User: The target is bacterial large ribosomal subunit protein bL21: MYAVIFCGGKQHKVSEGDVLSVELLDAEAGSTIELDKVLLLSDGTNIKVGAPYVEGAKVTAEVLGVHGGEKIKIVKFRRRKHHQKVTGHRQWYTDLKITGIAG

The starting design is a 78-residue minibinder: DPPPDSLYSPAEKEMLFRLTEDTIEALMDLYNETGNRPLVLRAFYDLRRRVRERLPRSVGRRAARVFNEMIEEVRHAQ

Predicted starting complex, target first:
Amino acid sequence: MYAVIFCGGKQHKVSEGDVLSVELLDAEAGSTIELDKVLLLSDGTNIKVGAPYVEGAKVTAEVLGVHGGEKIKIVKFRRRKHHQKVTGHRQWYTDLKITGIAG
Amino acid sequence: DPPPDSLYSPAEKEMLFRLTEDTIEALMDLYNETGNRPLVLRAFYDLRRRVRERLPRSVGRRAARVFNEMIEEVRHAQ
């Protein structure tokens, strides 16, 4: 059984027991969260699809913690002068363990 | 009957279209990875029907072009 969820501006294909990294969430390590923005859900014999979300579907996850990813280059434009400035920036992620898929 | 466009702001309609696009993309990925392509195609046609029935008419019309493009790509890959 798997689901595709929308989280942090991105879609993620998940199954129970998976560990995934999403954009940083305001959630404490050890807490449990429910992700209800489910785009589709499969039990192996049927696929439920949303328009936009599958009604009644929820993905339960335990928050494992946060980590900093690889530094990324951010390109900034100054409109009046049209020059490009590249700076290093660390993107932060929340790690989740998928504990349940219902729907 | 689909809900009237007037019940939705332009931003809400744009978000509904983008979520529909994301769902279509997820189904395309599944189609390419699955050992059960007929199941994924059924889900694709179910999505098309639900979008037409449940989302504002302007969103449904815009989504129809994306659905048609996917169908053509699937046909050419066969």

Where do they meet?

Reply: Binder helices 1 and 2 cover a largely hydrophobic patch, including target strand residues Tyr2, Val4, Phe6, Leu39, Leu40, Ile47 and Val49 and target loop residues Ala51, Pro52 and Tyr53. All structures and effects on binding here are computed estimates, untested by experiment. Each variant is compared with the reference, the best design so far. Residues belong to the binder unless marked as the target's.

User: What does lysine do in place of Arg54, which grazes target Ala51 and Glu55 from helix 2?

Reply: The swap is predicted to leave binding about the same, so the starting design remains the reference. Lysine keeps the charge and only brushes target Ala51.

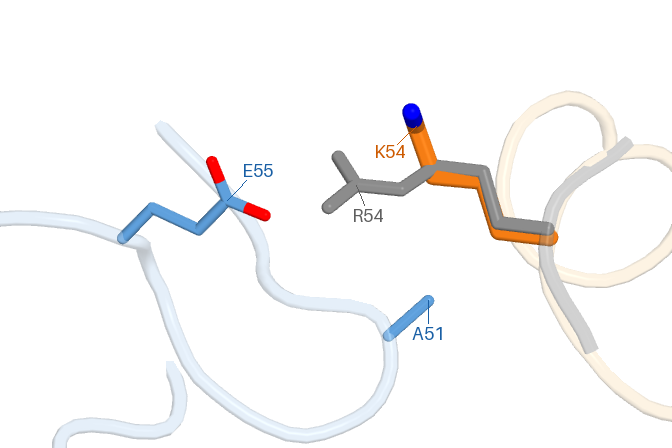
Lysine (orange) in place of Arg54 (gray), with target Ala51 and Glu55 (blue). Only one of the repeated predictions is pictured each time, with dashes for its possible hydrogen bonds; the discussion ignores those that don't recur across predictions.

User: And methionine in place of Asp22, which rests against target Gln11 from helix 1?

Reply: This is predicted to boost binding greatly, and the variant becomes the reference. Met22 touches target Phe6 and Leu39 as well as Gln11; a flexible, nonpolar chain probably suits that surface better than a short, charged one. Elsewhere, Thr23 gains contact with target Val49, and Leu27 and Leu30 with target Ile47, although Arg50 loses its hydrogen bond to the target backbone.

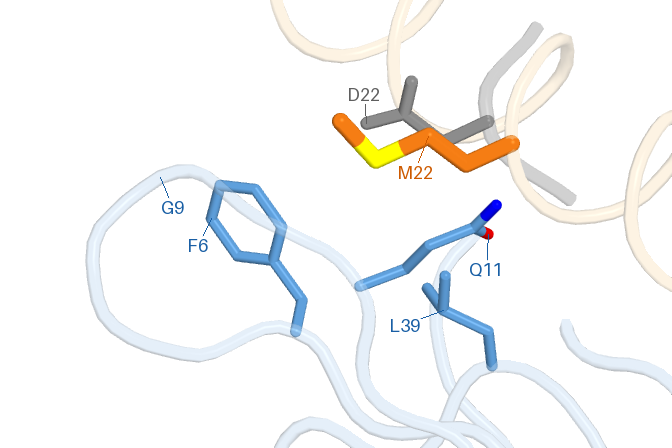
Methionine in place of Asp22, with target Phe6, Gly9, Gln11 and Leu39.

User: What about tryptophan in place of Arg50 and proline in place of Leu55? Arg50 skims target Val49 and Ala51, while Leu55, in a loop, lies against that alanine.

Reply: The pair is predicted to impair binding severely, and no reliable bound structure emerges. The bulky ring may not fit, or proline may distort the loop.

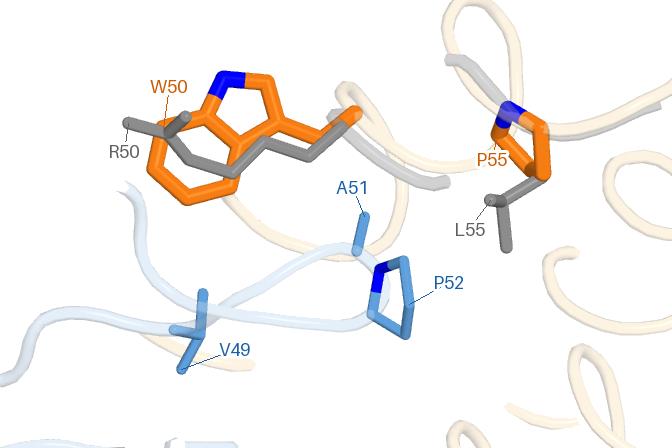
Tryptophan in place of Arg50 and proline in place of Leu55, overlaid on the reference pose, with target Val49, Ala51 and Pro52.

User: How about isoleucine in place of Leu30 and phenylalanine in place of Tyr31? In helix 1, Leu30 touches target Ile47, and Tyr31 has no consistent target contact.

Reply: Together they are predicted to improve binding, and both carry forward. Ile30 reaches target Tyr2, Leu40 and Ile47, though Met22 loses target Leu39. Isoleucine's branching may fit this patch better, but Phe31 could contribute despite making no lasting contact.

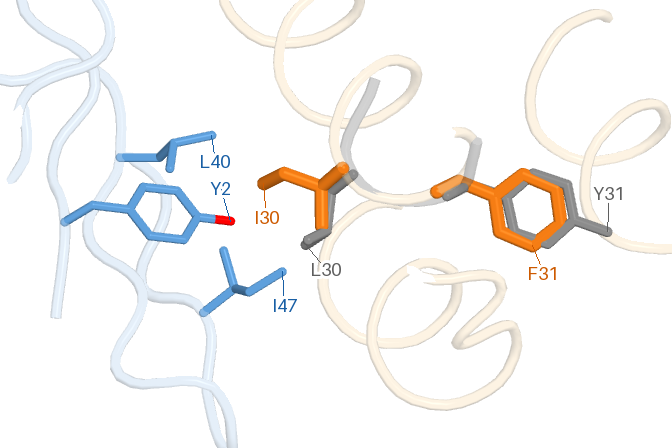
Isoleucine in place of Leu30 and phenylalanine in place of Tyr31, with target Tyr2, Leu40 and Ile47.

User: What of phenylalanine in place of Leu27, with valine in place of both Leu39 and Leu55? Leu27 contacts target Leu40, Ile47 and Val49; Leu39, in helix 2, target Asn46 and Ile47; and Leu55, target Ala51.

Reply: This variant is computed to be highly unfavorable, with no dependable placement on the target. Phenylalanine may crowd the patch, or the shorter valines may fall short of their partners.

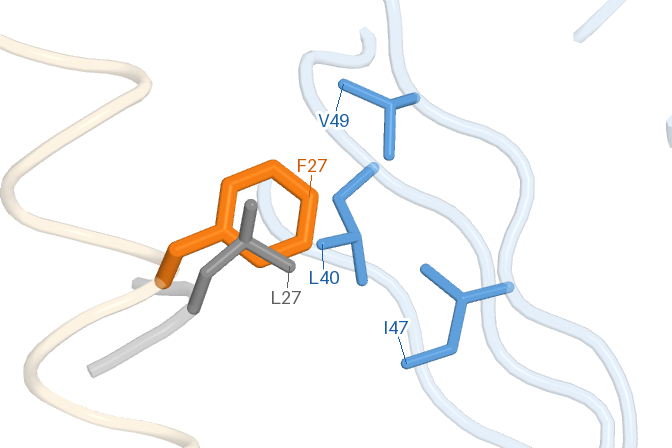
Phenylalanine in place of Leu27, with target Leu40, Ile47 and Val49.

User: And glutamate in place of Ala26, glutamine in place of Arg42 and tryptophan in place of Leu47? Ala26 meets target Val4; on helix 2, Arg42 grazes target Thr45 and Leu47 meets target Val49.

Reply: These are expected to reduce affinity sharply, and the bound arrangement is uncertain. Burying a charge at 26 or forcing a large ring into 47 could be responsible.

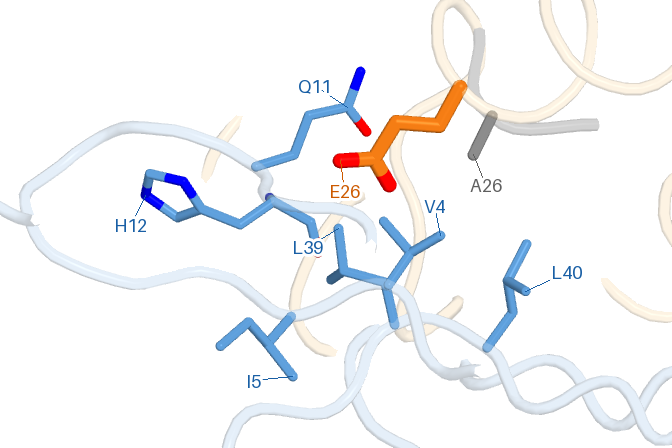
Glutamate in place of Ala26, overlaid on the reference pose, with target residues including Val4, Gln11, Leu39 and Leu40.

User: What about lysine in place of both Arg50 and Arg54? Arg50 skims target Val49 and Ala51, and Arg54 now forms a salt bridge with target Glu55.

Reply: Predicted binding is essentially unchanged, so the reference stays. Lys50 hydrogen-bonds to the backbone of target Val49 and Lys54 keeps the bridge, suggesting that either cation serves.

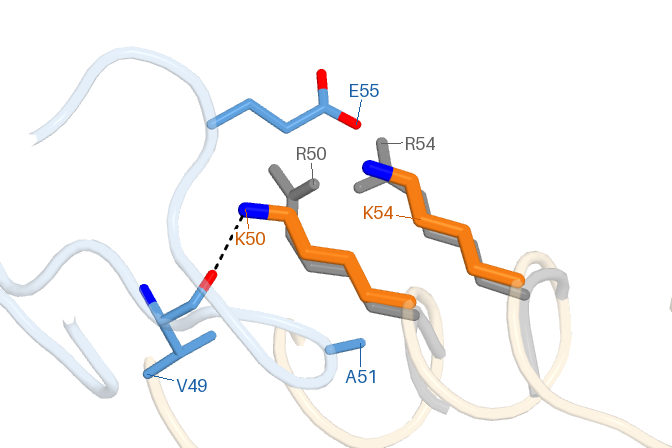
Lysine in place of Arg50 and Arg54, with target Val49, Ala51 and Glu55.

User: How about alanine in place of Leu19, leucine in place of Glu25 and glutamate in place of Leu47? On helix 1, Leu19 nestles against target Phe6, Pro52 and Tyr53, and Glu25 brushes target Gln11. Leu47 contacts target Val49.

Reply: The combination is predicted to destabilize the complex greatly, leaving no trustworthy pose. Likely causes are lost packing at 19 and a charge against nonpolar surface at 47.

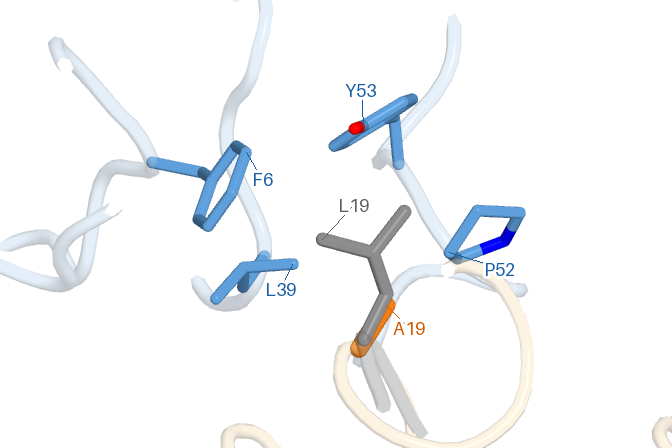
Alanine in place of Leu19, with target Phe6, Leu39, Pro52 and Tyr53.

User: And serine in place of Ile30, with phenylalanine in place of Arg54? Ile30 covers target Tyr2, Leu40 and Ile47, and Arg54 pairs with target Glu55.

Reply: The variant is computed to be roughly neutral and is not kept. Ser30 only skims target Tyr2 and Ile47, and Phe54 target Ala51. New hydrogen bonds, from Glu25 to target Gln11 and Arg42 to target Asn46, may offset the losses.

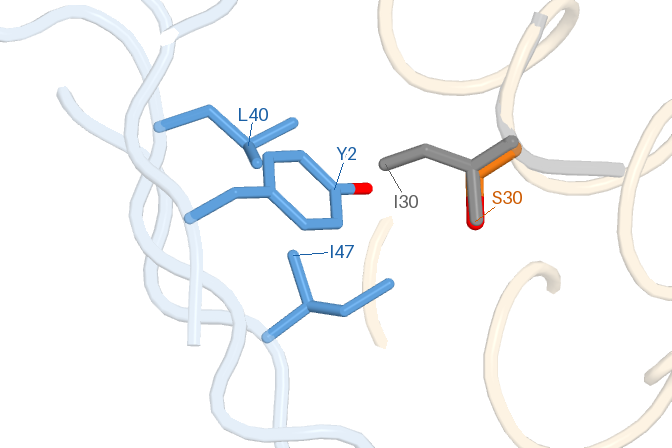
Serine in place of Ile30, with target Tyr2, Leu40 and Ile47.

User: What of threonine in place of Arg18 and phenylalanine in place of Thr23, both in helix 1? Arg18 has no regular target partner, while Thr23 lightly touches target Leu39, Leu40, Gly50 and Pro52.

Reply: They are predicted to diminish binding drastically, and the binder cannot be placed reliably. With target residues all around it, position 23 may lack room for a ring, though the swap at 18 could also matter.

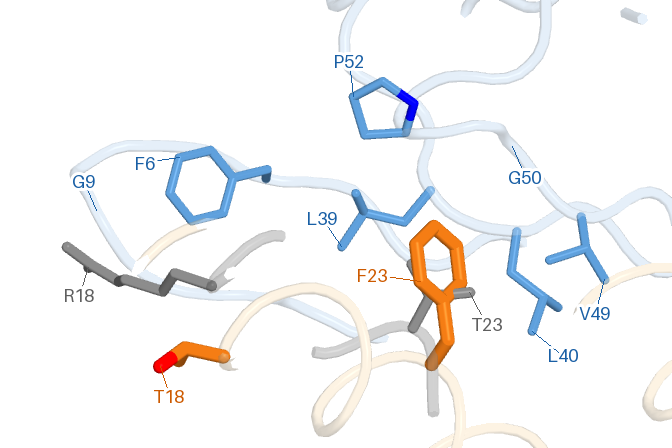
Phenylalanine in place of Thr23 and threonine in place of Arg18, with target residues including Leu39, Leu40, Gly50 and Pro52.

User: On this reference, what does lysine alone do in place of Arg54, the partner of target Glu55?

Reply: It is expected to leave affinity much as it is, and arginine stays. Lysine forms the same salt bridge, which probably explains the tie.

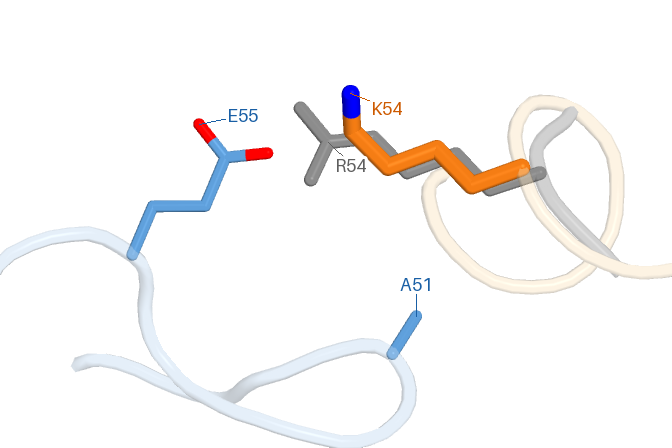
Lysine in place of Arg54, with target Ala51 and Glu55.

User: How about isoleucine in place of Leu19, valine in place of Asp46 and leucine in place of Val51? Leu19 sits against target Phe6, Pro52 and Tyr53; on helix 2, Asp46 grazes target Val49 and Val51 target Ala51.

Reply: This set is predicted to impair binding severely. Yet Ile19 keeps the same partners, and Val46 and Leu51 settle more closely against theirs. The contacts do not explain the result.

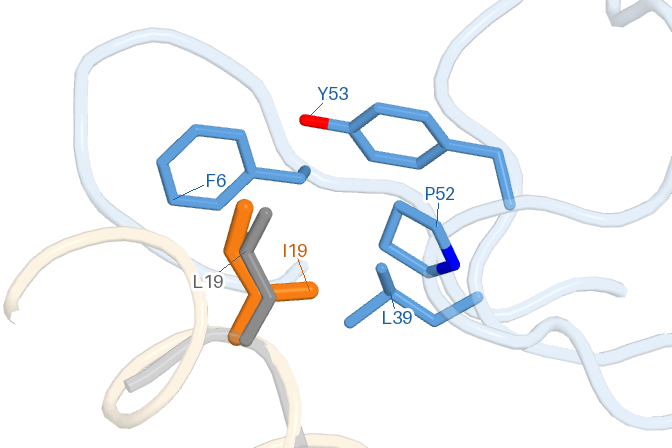
Isoleucine in place of Leu19, with target Phe6, Leu39, Pro52 and Tyr53.

User: And leucine in place of Glu25, which brushes target Gln11, with methionine in place of Ala43, which meets target Ile47 from helix 2?

Reply: The pair is computed to be strongly unfavorable. Leu25 makes no lasting contact. Met43 still meets target Ile47, but Leu27 loses that residue and binder Leu39 loses target Asn46. The longer chain may wedge its neighbors away, though its effect is not isolated.

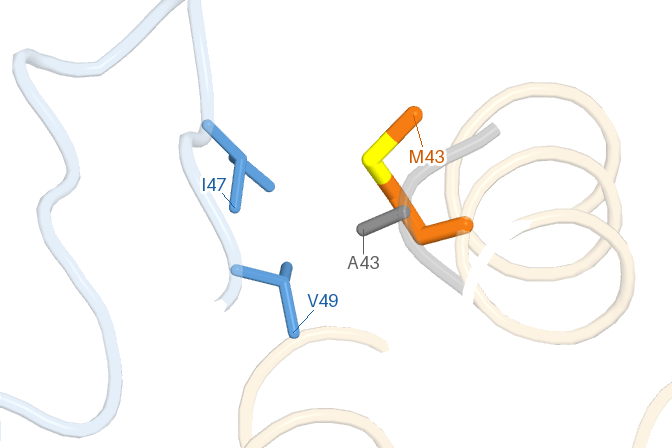
Methionine in place of Ala43, with target Ile47 and Val49.

User: What about just threonine in place of Ala43, against target Ile47?

Reply: Predicted binding holds about level, so alanine stays. Thr43 touches target Ile47 and Val49, suggesting room for a modestly larger side chain.

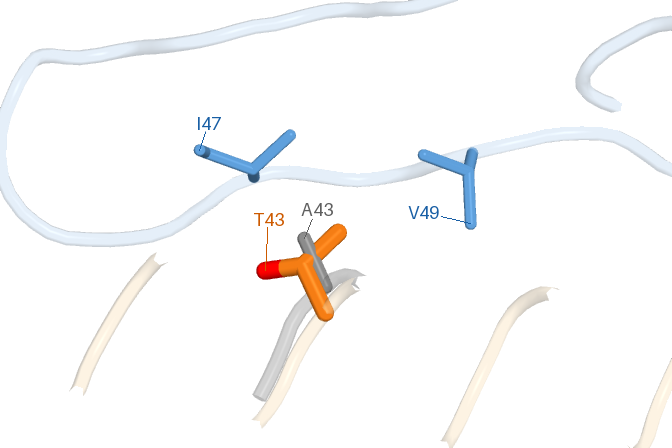
Threonine in place of Ala43, with target Ile47 and Val49.

User: What of arginine in place of Leu19 and lysine in place of Met22? Both old residues contact target Phe6, and Leu19 also target Pro52 and Tyr53.

Reply: These swaps are expected to reduce affinity. Arg19 retains those partners and hydrogen-bonds to target Tyr53, while Lys22 touches target Phe6 and Gln11. Their long chains can still pack, but shielding their charges from water is probably costly.

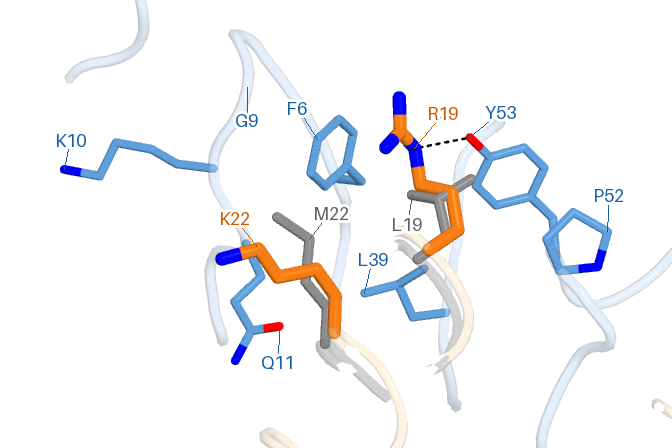
Arginine in place of Leu19 and lysine in place of Met22, with target residues including Phe6, Gln11, Pro52 and Tyr53.

User: How about glycine in place of Asp1, leucine in place of Arg50 and isoleucine in place of Phe67? Arg50 skims target Val49 and Ala51; neither the terminal Asp1 nor Phe67, in helix 3, steadily touches the target.

Reply: The variant is predicted to stabilize the complex and becomes the reference. Leu50 lies against target Val49, and Met15 in helix 1 gains target Phe6. Added nonpolar contact may help, but Gly1 and Ile67, still outside the interface, could act indirectly.

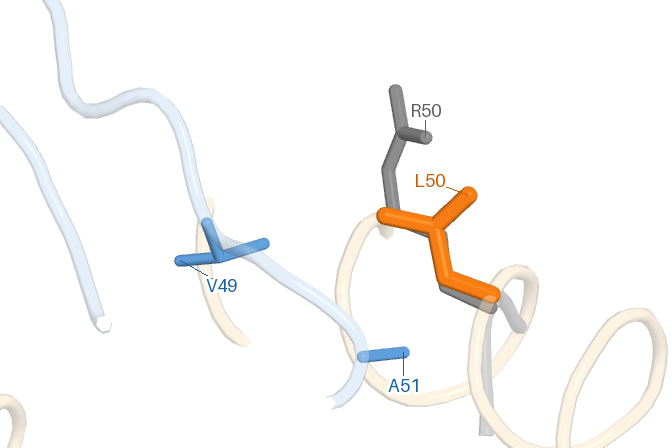
Leucine in place of Arg50, with target Val49 and Ala51.

User: And glutamine in place of Met15, glutamate in place of Asp46 and lysine in place of Leu50? Met15 contacts target Phe6, Asp46 grazes target Ile47 and Val49, and Leu50 rests on that valine.

Reply: The computed effect is about neutral, and none is kept. Gln15 only brushes target Phe6, and Arg54 loses its salt bridge. Perhaps in compensation, Glu46 leans on target Val49 and Lys50 hydrogen-bonds to that residue's backbone.

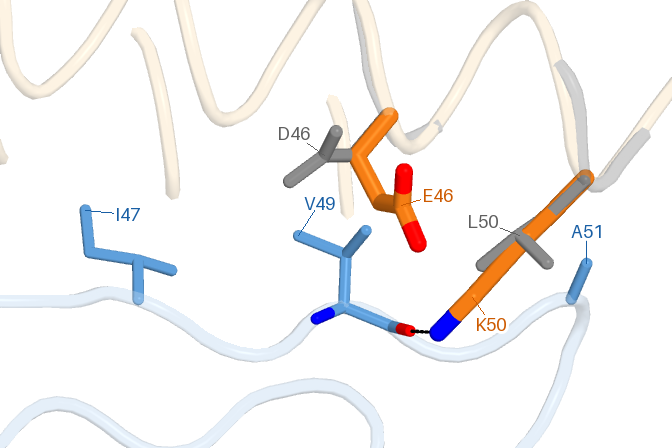
Lysine in place of Leu50 and glutamate in place of Asp46, with target Ile47, Val49 and Ala51.

User: With Leu50 present, what does lysine do in place of Arg54, which bridges to target Glu55?

Reply: It is predicted to make little difference to binding, so the reference stands. Lys54 merely grazes target Ala51 and Glu55, and Met15 loses target Phe6, suggesting that neither this contact nor the bridge is essential.

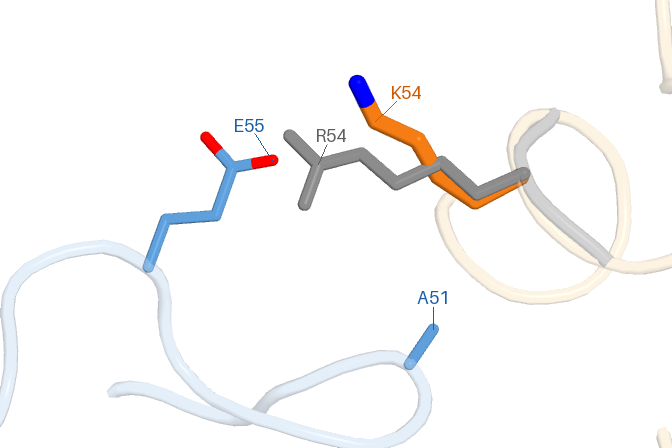
Lysine in place of Arg54, with target Ala51 and Glu55.

User: What about valine in place of Leu19, beside target Phe6, Pro52 and Tyr53, and leucine in place of Ala43, beside target Ile47?

Reply: The pair is predicted to diminish binding. Both positions keep their partners, but Thr23 loses target Val49, and Leu27 loses target Leu40 and Ile47. Bulk at 43 or a shorter chain at 19 may shift how helix 1 sits.

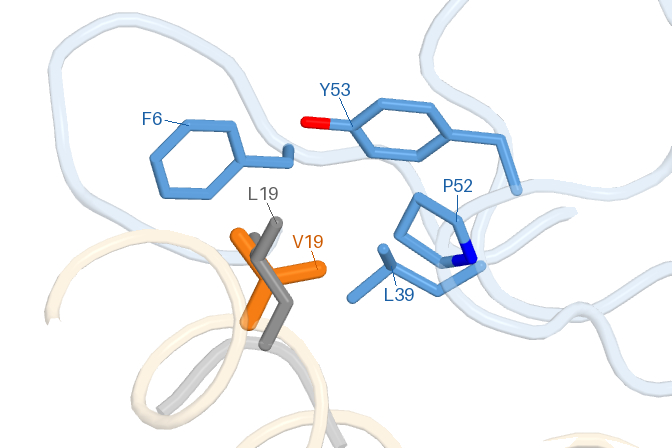
Valine in place of Leu19, with target Phe6, Leu39, Pro52 and Tyr53.

User: Which design ranks best overall?

Reply: The one carrying Gly1, Met22, Ile30, Phe31, Leu50 and Ile67, a set predicted to improve binding greatly over the start. Its sequence is: GPPPDSLYSPAEKEMLFRLTEMTIEALMDIFNETGNRPLVLRAFYDLRRLVRERLPRSVGRRAARVINEMIEEVRHAQ

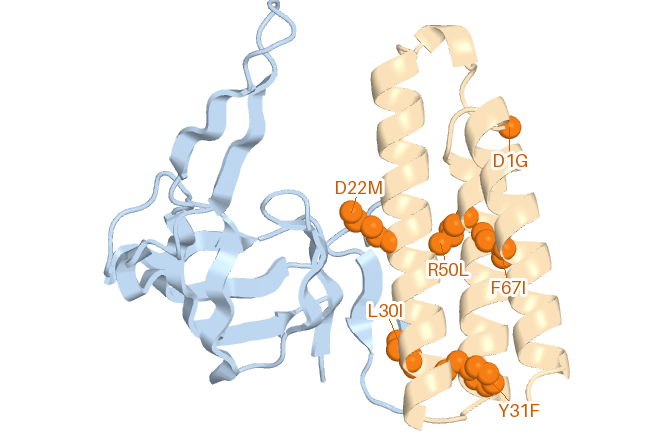
The whole final complex, with the target pale blue, the binder pale orange and side chains that differ from the start as orange spheres.

User: What does this target want from a binder?

Reply: The predictions favor medium-sized nonpolar side chains along helix 1: Leu19 against target Phe6, Pro52 and Tyr53, Met22 against target Phe6 and Gln11, and Leu27 and Ile30 over target Leu40 and Ile47. Only Met22 has its predicted benefit isolated by a single swap. Binder Leu39, Leu47, Leu50 and Leu55 extend the packing along the target from Asn46 to Ala51.

They also favor small residues at 23, 26 and 43, with threonine tolerated at 43. Glu33 and Arg54 form modelled salt bridges with target Lys13 and Glu55, respectively, although position 54, like 30 and 50, accepts varied chemistry in some combinations.

The patterns to avoid, inferred from combined swaps, are large rings at 23, 27, 47 or 50, long chains at 43, charges at 19, 22, 26 or 47, and replacements for Leu19 or Leu55.